# Reading a nanobody interface with a zeta toxin domain protein

The target is a zeta toxin domain-containing protein from Xanthocytophaga: MNVSSTEELYGDQYTTVYFLLVQKIAIVKVHNAFVPMSNYREALRQIAGFAEQRQINKLIIDAQNLVAYHRPSVEWSFTDWKRQAFNHGLSVYCYVLPRNEEYQKKLKNEIHRIKNANPDLGFLKQIRISFCDSLDEAVME

The starting binder is a nanobody (VHH) of 115 residues: QVQLQESGGGLVQAGGSLRLSCAASGSTISNNLMTWYRQAPGKQREWVATMLSETLILYASSVEGRFTLSRDNAKNTVYLQMNSLKPEDTAVYYCNLNRNGQRYWGQGTQVTVSS

Here is the predicted structure of the unmutated complex.
Amino acid sequence: MNVSSTEELYGDQYTTVYFLLVQKIAIVKVHNAFVPMSNYREALRQIAGFAEQRQINKLIIDAQNLVAYHRPSVEWSFTDWKRQAFNHGLSVYCYVLPRNEEYQKKLKNEIHRIKNANPDLGFLKQIRISFCDSLDEAVME
Amino acid sequence: QVQLQESGGGLVQAGGSLRLSCAASGSTISNNLMTWYRQAPGKQREWVATMLSETLILYASSVEGRFTLSRDNAKNTVYLQMNSLKPEDTAVYYCNLNRNGQRYWGQGTQVTVSS
Repeated sequence: MNVSSTEELYGDQYTTVYFLLVQKIAIVKVHNAFVPMSNYREALRQIAGFAEQRQINKLIIDAQNLVAYHRPSVEWSFTDWKRQAFNHGLSVYCYVLPRNEEYQKKLKNEIHRIKNANPDLGFLKQIRISFCDSLDEAVME
Repeated sequence: QVQLQESGGGLVQAGGSLRLSCAASGSTISNNLMTWYRQAPGKQREWVATMLSETLILYASSVEGRFTLSRDNAKNTVYLQMNSLKPEDTAVYYCNLNRNGQRYWGQGTQVTVSS
């Protein structure tokens, strides 16, 4: 059992963001099968603002509930948002994969496609993205 | 219809202990996000603890090491064991169940810690 001293950074109907104080890990818990574009971008914007002031060693995106996503928002998160976060020292990401196996494959393939389609974004080569089957695995890695 | 009922609050001296219970009906707790919040008079509601998974439980820094979140799936109930209580812990404690983004709240239970 993992027990951690934590802050809740942000919450809405679709996501809650926790920050593990000792490990300096941010966890985005997705509550729904889908997160609307505006809520997705707002949650990420809040994390980027936090990263300006506090070190985040790893961002875990708990996508276990997802069965759909907004492709342009996911691409924006890689091409624009992650660049901003990278400038504040965030270079390690872990995705806890969706429980739905078909969607799990789609999400992994989309992330690989985005990275391969943007070779001119040098920072994308300097970030590490891993895929995990559970939150426990993601925290321990 | 999801309903949450908190109980176990009361008056206790500093250093004492209380165990809060949150009994759920209309939904199981095992597949849903269970969280405790608290609110002192004149203050904003404060997050206390969340059970993210069976093995990953998160605590606010102000309560870590003193409070323990647990659940009993057979009774469809979550518990907040509060030890080494301080006057600063005085608040109404609320249980929250989040099912696919739908949030359900209990009525709250008062905890008062005297010095």

Residues are numbered sequentially along each chain, without an antibody numbering scheme. The nanobody's CDR2 loop runs along the target's N-terminal segment, from Met1 to Thr6, and reaches across strand residues Tyr18, Leu20 and Lys29 to helical Leu135 and Asp136. CDR3 sits by the target loop holding His31 and Asn32, while framework residues meet the target from Ser5 to Glu8.

All structures here are predictions, and every effect on binding is computed from them rather than measured. Each round mutates the running best, initially the starting binder, and is compared with it.

## Round 1: Gly101 to Leu

Mutating Gly101 to Leu in CDR3 is expected to hurt. The glycine's backbone hydrogen-bonds to target Asn32, whereas the leucine variant cannot be placed reliably on the target. A bulky side chain may not fit so close to this loop.

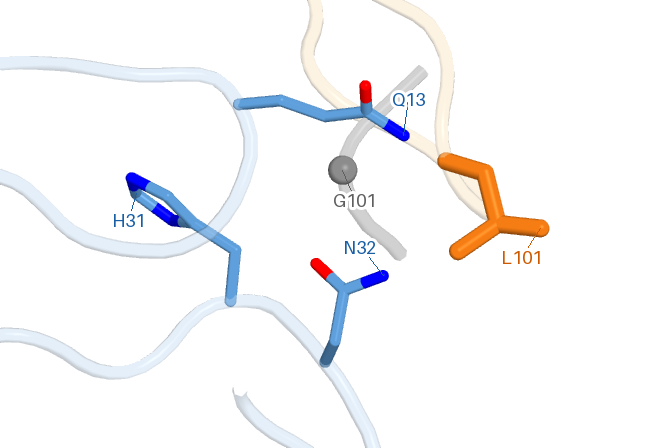
Gly101 to Leu is overlaid on the earlier pose near target Gln13, His31 and Asn32, with the old residue gray, the new one orange and the target's residues blue. Each close-up shows one of several predicted models, with close polar atoms joined by dashes; only those that persist from model to model count as bonds in the text.

## Round 2: Leu58 to Tyr

With Leu58 changed to Tyr, the binder underperforms badly in silico. This CDR2 leucine rests against target Thr6, Tyr18 and Leu20, and the variant has no dependable binding mode. A rigid ring with a polar tip is probably too much for that largely nonpolar patch.

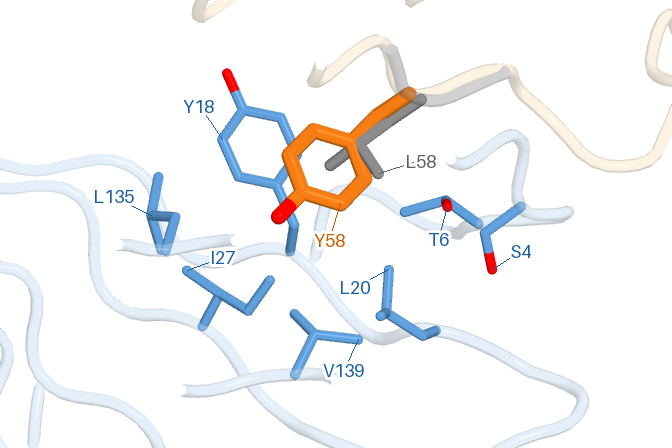
Leu58 to Tyr is overlaid on the earlier pose, with target Thr6, Tyr18 and Leu20.

## Round 3: Ser53 to Lys and Ile57 to Trp

Together, Ser53 to Lys and Ile57 to Trp are expected to hurt greatly. In CDR2, Ser53 only grazes target Asp136 and Ile57 lies against target Met1. A lysine near an aspartate might seem attractive, but the predicted arrangement becomes uncertain. Either enlargement could be responsible.

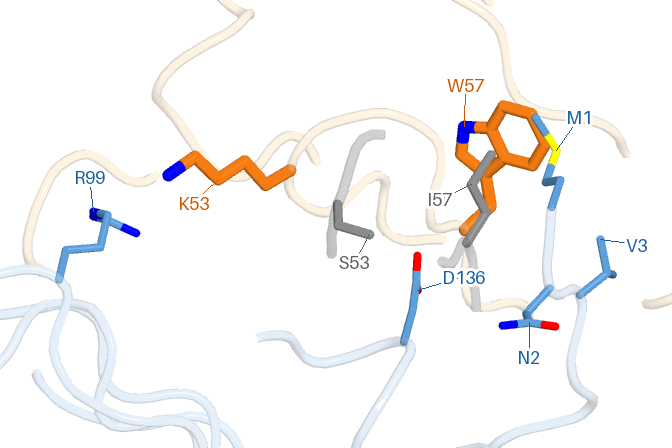
Ser53 to Lys and Ile57 to Trp are overlaid on the earlier pose, with target Met1, Asn2, Val3 and Asp136.

## Round 4: Leu56 to Ala

Leu56 to Ala, also in CDR2, underperforms in silico. The leucine makes a hydrophobic contact with target Leu135, and without it the model settles on no convincing complex. Alanine's methyl group is probably too short to reach the helix.

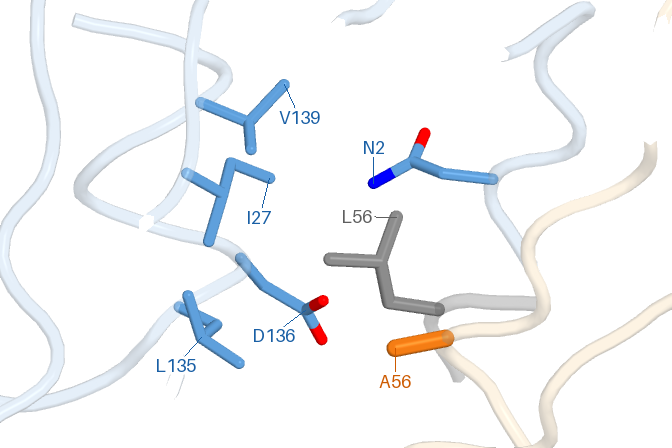
Leu56 to Ala is overlaid on the earlier pose, with target Leu135, Asp136 and Val139.

## Round 5: Leu58 to Ala

Trimming Leu58 to Ala is expected to hurt severely. The side chain that covered target Thr6, Tyr18 and Leu20 is mostly gone, and the binder's placement is unreliable. Since tyrosine also fares poorly, this patch seems to need a nonpolar group of about leucine's size.

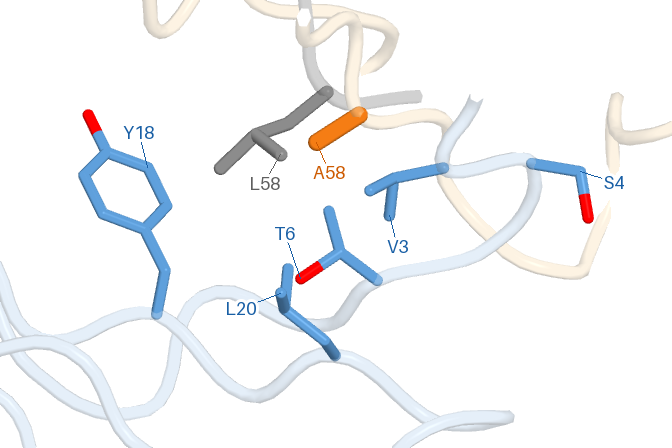
Leu58 to Ala is shown with target Thr6, Tyr18 and Leu20.

## Round 6: Thr50 to Tyr

The Thr50 to Tyr variant underperforms by a wide margin in silico. This CDR2 threonine both touches target Tyr18 and hydrogen-bonds to it, while the variant yields no trustworthy structure of the complex. Tyrosine keeps a hydroxyl but carries it much farther out, probably crowding the partner.

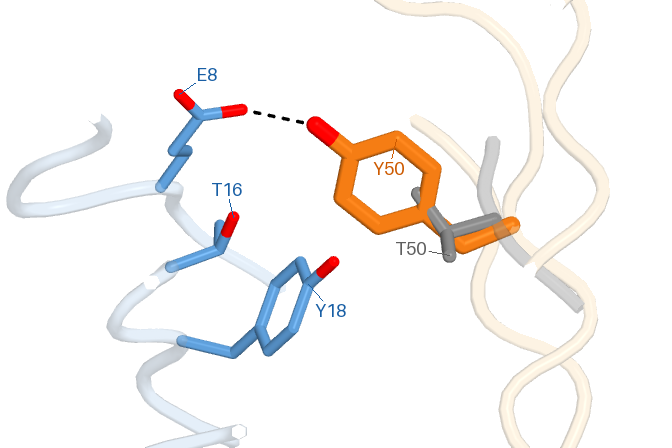
Thr50 to Tyr is shown with target Glu8, Thr16 and Tyr18.

## Round 7: Leu33 to Asn

Changing Leu33 to Asn in CDR1 makes little difference in silico, so the running best stands. The leucine brushes target Tyr18 and His31, and the asparagine is just as loosely engaged with target Lys29. Elsewhere, binder Arg103 gains contact with target Gln13, while binder Asn100 loses its backbone hydrogen bond to target Asn32. One marginal contact appears to replace another.

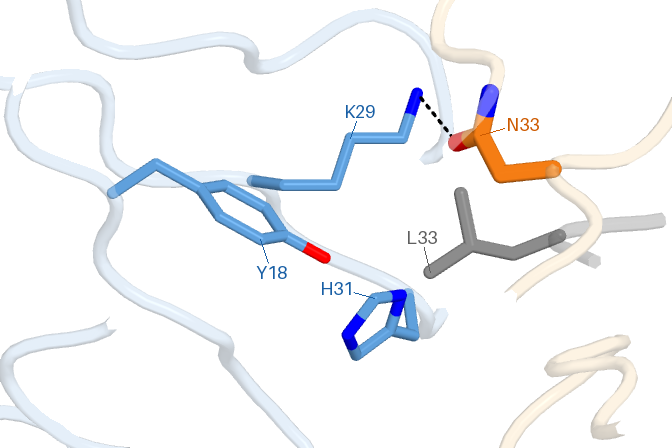
Leu33 to Asn is shown with target Tyr18, Lys29 and His31.

## Round 8: Leu56 to His

A large setback is expected from Leu56 to His. Leucine's contact with target Leu135 gives way to a complex the model cannot pin down. Histidine offers more bulk than alanine, but its flat, polar ring is probably a poor partner for an aliphatic surface.

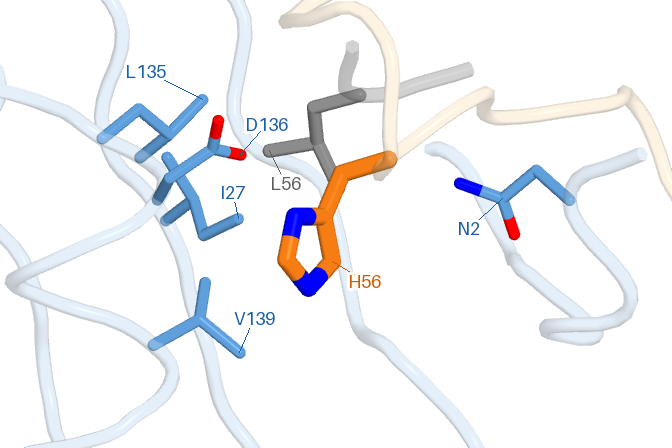
Leu56 to His is shown with target Leu135, Asp136 and Val139.

## Round 9: Thr55 to Ile and Ile57 to Pro

Combining Thr55 to Ile with Ile57 to Pro underperforms heavily in silico. In CDR2, Thr55 hydrogen-bonds to target Asp136 and pairs its backbone with target Asn2, while Ile57 touches target Met1. The variant's orientation is unresolved. Isoleucine removes a hydroxyl and proline removes a backbone NH, and their effects cannot be separated here.

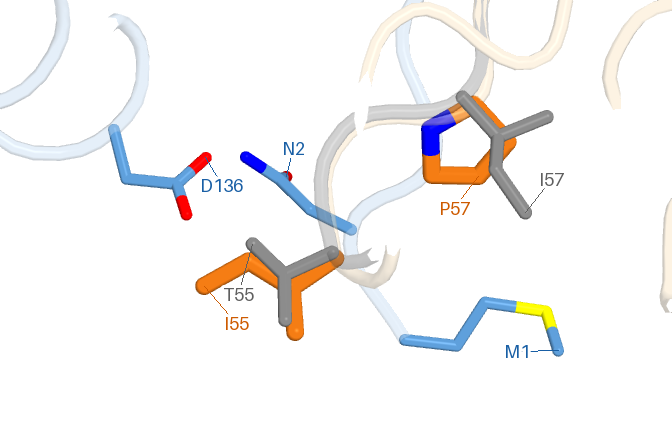
Thr55 to Ile and Ile57 to Pro are shown with target Met1, Asn2 and Asp136.

## Round 10: Tyr59 to Val

Tyr59 to Val in CDR2 outperforms the starting binder in silico and becomes the running best. The tyrosine touches target Val3 and forms backbone hydrogen bonds with target Ser4 and Thr6. Valine keeps only the Thr6 pairing, while framework Glu64 gains a hydrogen bond to target Ser5. These contacts do not clearly explain the gain, though β-branched valine may suit a backbone that pairs like a strand.

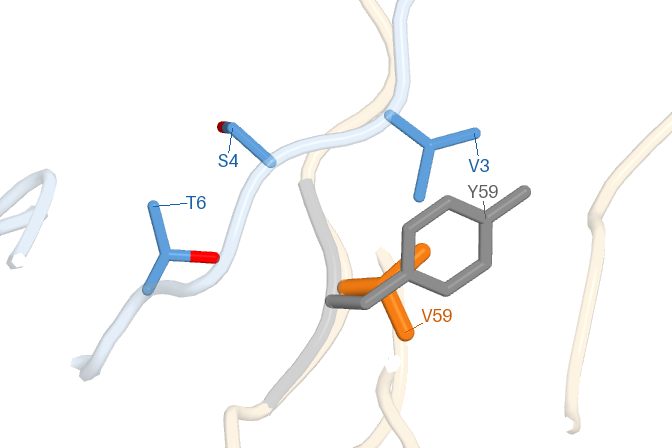
Tyr59 to Val is shown with target Val3, Ser4 and Thr6.

## Round 11: Leu52 to Arg

Replacing Leu52 with Arg is expected to hurt substantially. This CDR2 leucine nestles among target Tyr18, Ile27, Lys29 and Leu135, and the arginine variant finds no credible fit. A long cationic side chain probably suits neither the hydrophobic surroundings nor the nearby lysine.

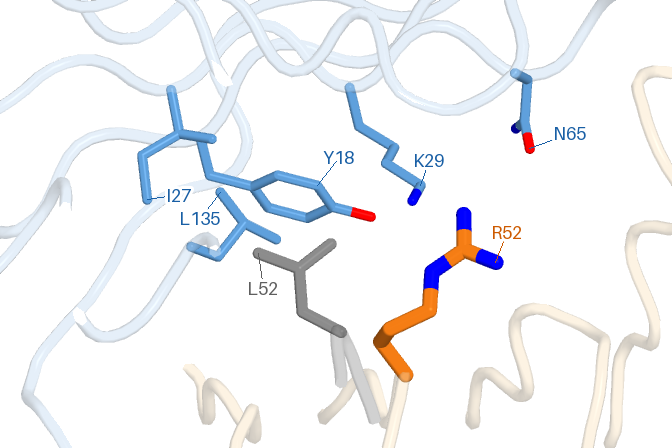
Leu52 to Arg is overlaid on the earlier pose, with target Tyr18, Ile27, Lys29 and Leu135.

## Round 12: Asn98 to Asp and Gly101 to Ala

The CDR3 pair Asn98 to Asp and Gly101 to Ala is expected to help, and both join the running best. Where Asn98 simply touches target His31, aspartate hydrogen-bonds to it. Gly101 by now only skims target Gln13, His31 and Asn32, whereas alanine settles against target Asn32, Ala33 and Asn65. A methyl group may fit where leucine did not, but neither mutation can take the credit alone.

Farther away, binder Leu56 picks up target Asn2, and binder Ile57 touches target Val3 and pairs its backbone with Ser4. Binder Tyr37, Trp47 and Leu52 lose contacts with target Glu8, Glu7 and Ile27, respectively.

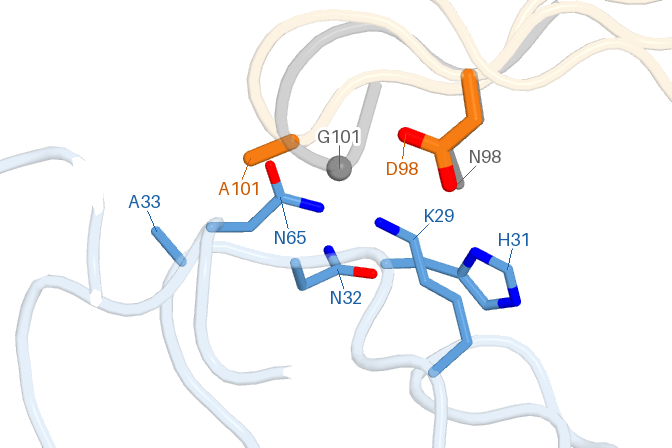
Asn98 to Asp and Gly101 to Ala are shown with the old binder overlaid on the new pose, beside target His31, Asn32, Ala33 and Asn65.

## Round 13: Asp98 to Leu

Asp98 to Leu underperforms the running best in silico. Leucine still touches target His31 but cannot hydrogen-bond to it. Among other shifts, binder Leu52 gains target Ile27 and Lys29, while binder Ala101 loses target Asn65 and binder Arg103 loses His31. The histidine seems better served by a hydrogen-bond acceptor than by nonpolar contact.

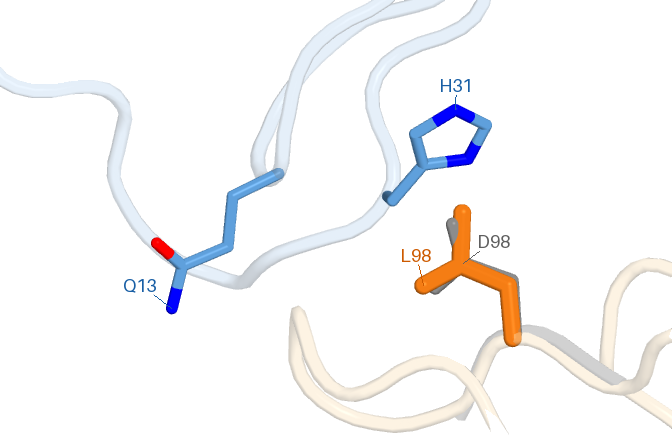
Asp98 to Leu is shown with the old binder overlaid on the new pose, beside target Gln13 and His31.

## Round 14: Arg103 to Glu

Arg103 to Glu in CDR3 is expected to hurt considerably. The arginine lies against target His31, and the glutamate variant's position on the target is doubtful. The shorter side chain may lose that contact, and its negative charge may clash with target Asp12 or binder Asp98.

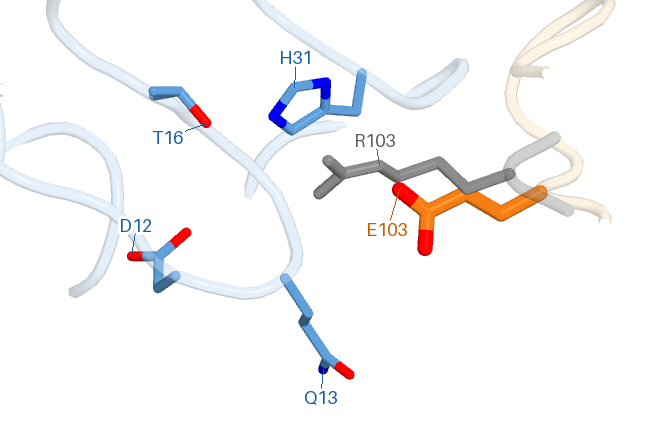
Arg103 to Glu is shown with target Asp12, Gln13, Thr16 and His31.

## Round 15: Leu56 to Ser

With Leu56 mutated to Ser, the design strongly underperforms in silico. In the running best the leucine touches target Asn2, and serine leaves the complex poorly defined. Taken with alanine and histidine, this suggests a need for both reach and hydrophobicity, although the Asn2 contact alone does not explain it.

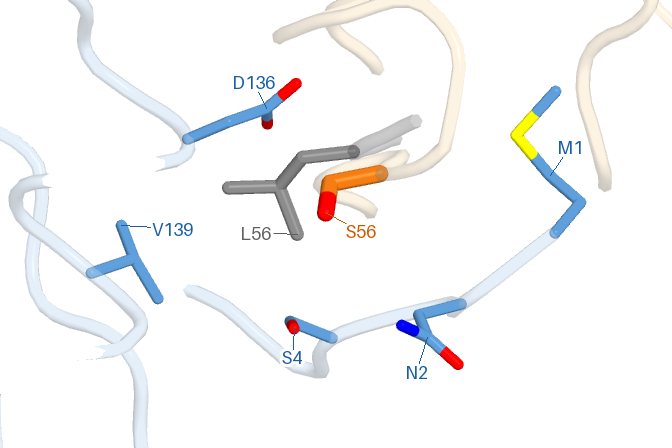
Leu56 to Ser is shown with target Asn2, Asp136 and Val139.

## Round 16: Leu33 to Asp

Leu33 to Asp outperforms the running best by a wide margin in silico and takes its place. The leucine now rests on target Lys29, and aspartate turns that contact into a salt bridge. Binder Leu56 also shifts from target Asn2 to Leu135 and Val139. Similarly sized but neutral asparagine changed little in an earlier background, so the negative charge is the likely cause.

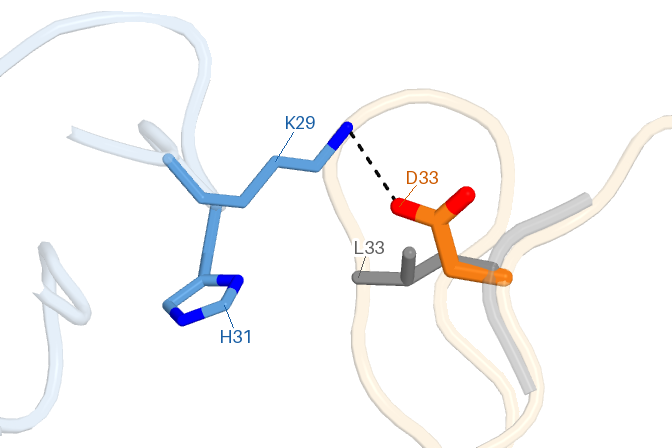
Leu33 to Asp is shown with target Lys29 and His31.

## Round 17: Ala101 to Ser and Arg103 to Thr

Ala101 to Ser with Arg103 to Thr is expected to hurt a great deal. Serine keeps alanine's contact with target Asn32 but loses Ala33 and Asn65. Arginine both touches and hydrogen-bonds to target His31, whereas threonine makes no lasting contact. Added packing by binder Asp33, Thr50 and Asp98 does not compensate. CDR3's hold appears to loosen, though the cost cannot be assigned to either mutation.

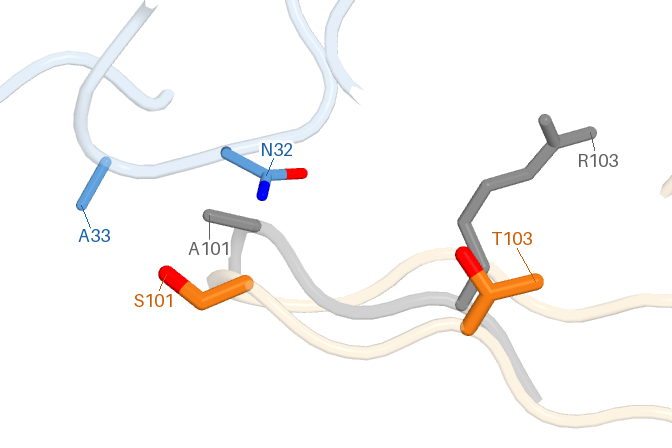
Ala101 to Ser and Arg103 to Thr are shown with the old binder overlaid on the new pose, beside target Asn32 and Ala33.

## The resulting design

The best design overall comes from round 16 and carries Leu33 to Asp, Tyr59 to Val, Asn98 to Asp and Gly101 to Ala. It far outperforms the starting binder in silico, and its interface is predicted with confidence.

Its sequence is: QVQLQESGGGLVQAGGSLRLSCAASGSTISNNDMTWYRQAPGKQREWVATMLSETLILVASSVEGRFTLSRDNAKNTVYLQMNSLKPEDTAVYYCNLDRNAQRYWGQGTQVTVSS

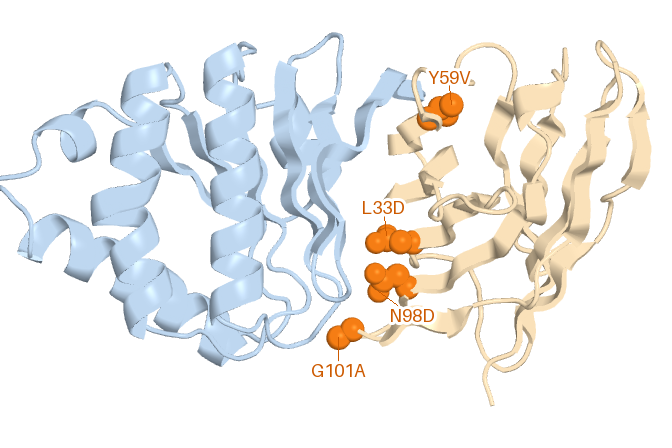
The final complex is shown with the target pale blue, the binder pale orange and the side chains that differ from the start as orange spheres.

## What this target wants from a binder

The predictions favor a CDR2 that pairs its backbone with target Asn2, Ser4 and Thr6, here through Ile57 and Val59, with framework Ser61 extending the pairing. Beside it they favor leucines: Leu52 and Leu56 against the target helix bearing Leu135, and Leu58 on target Thr6, Tyr18 and Leu20. Small hydroxyl side chains supply hydrogen bonds, from Thr50 to target Tyr18 and from Ser53 and Thr55 to target Asp136.

Around this core, the models favor an acidic residue at binder position 33 facing target Lys29, and Asp98 with Arg103 at target His31. Position 101 appears to suit a small residue such as alanine, though that was tested only alongside another mutation.

The predictions argue against shrinking Leu56 or Leu58, putting polar or charged groups in place of the CDR2 leucines, and adding bulk at positions 50, 58 or 101. They also disfavor a nonpolar residue at position 98 and a charge reversal at position 103.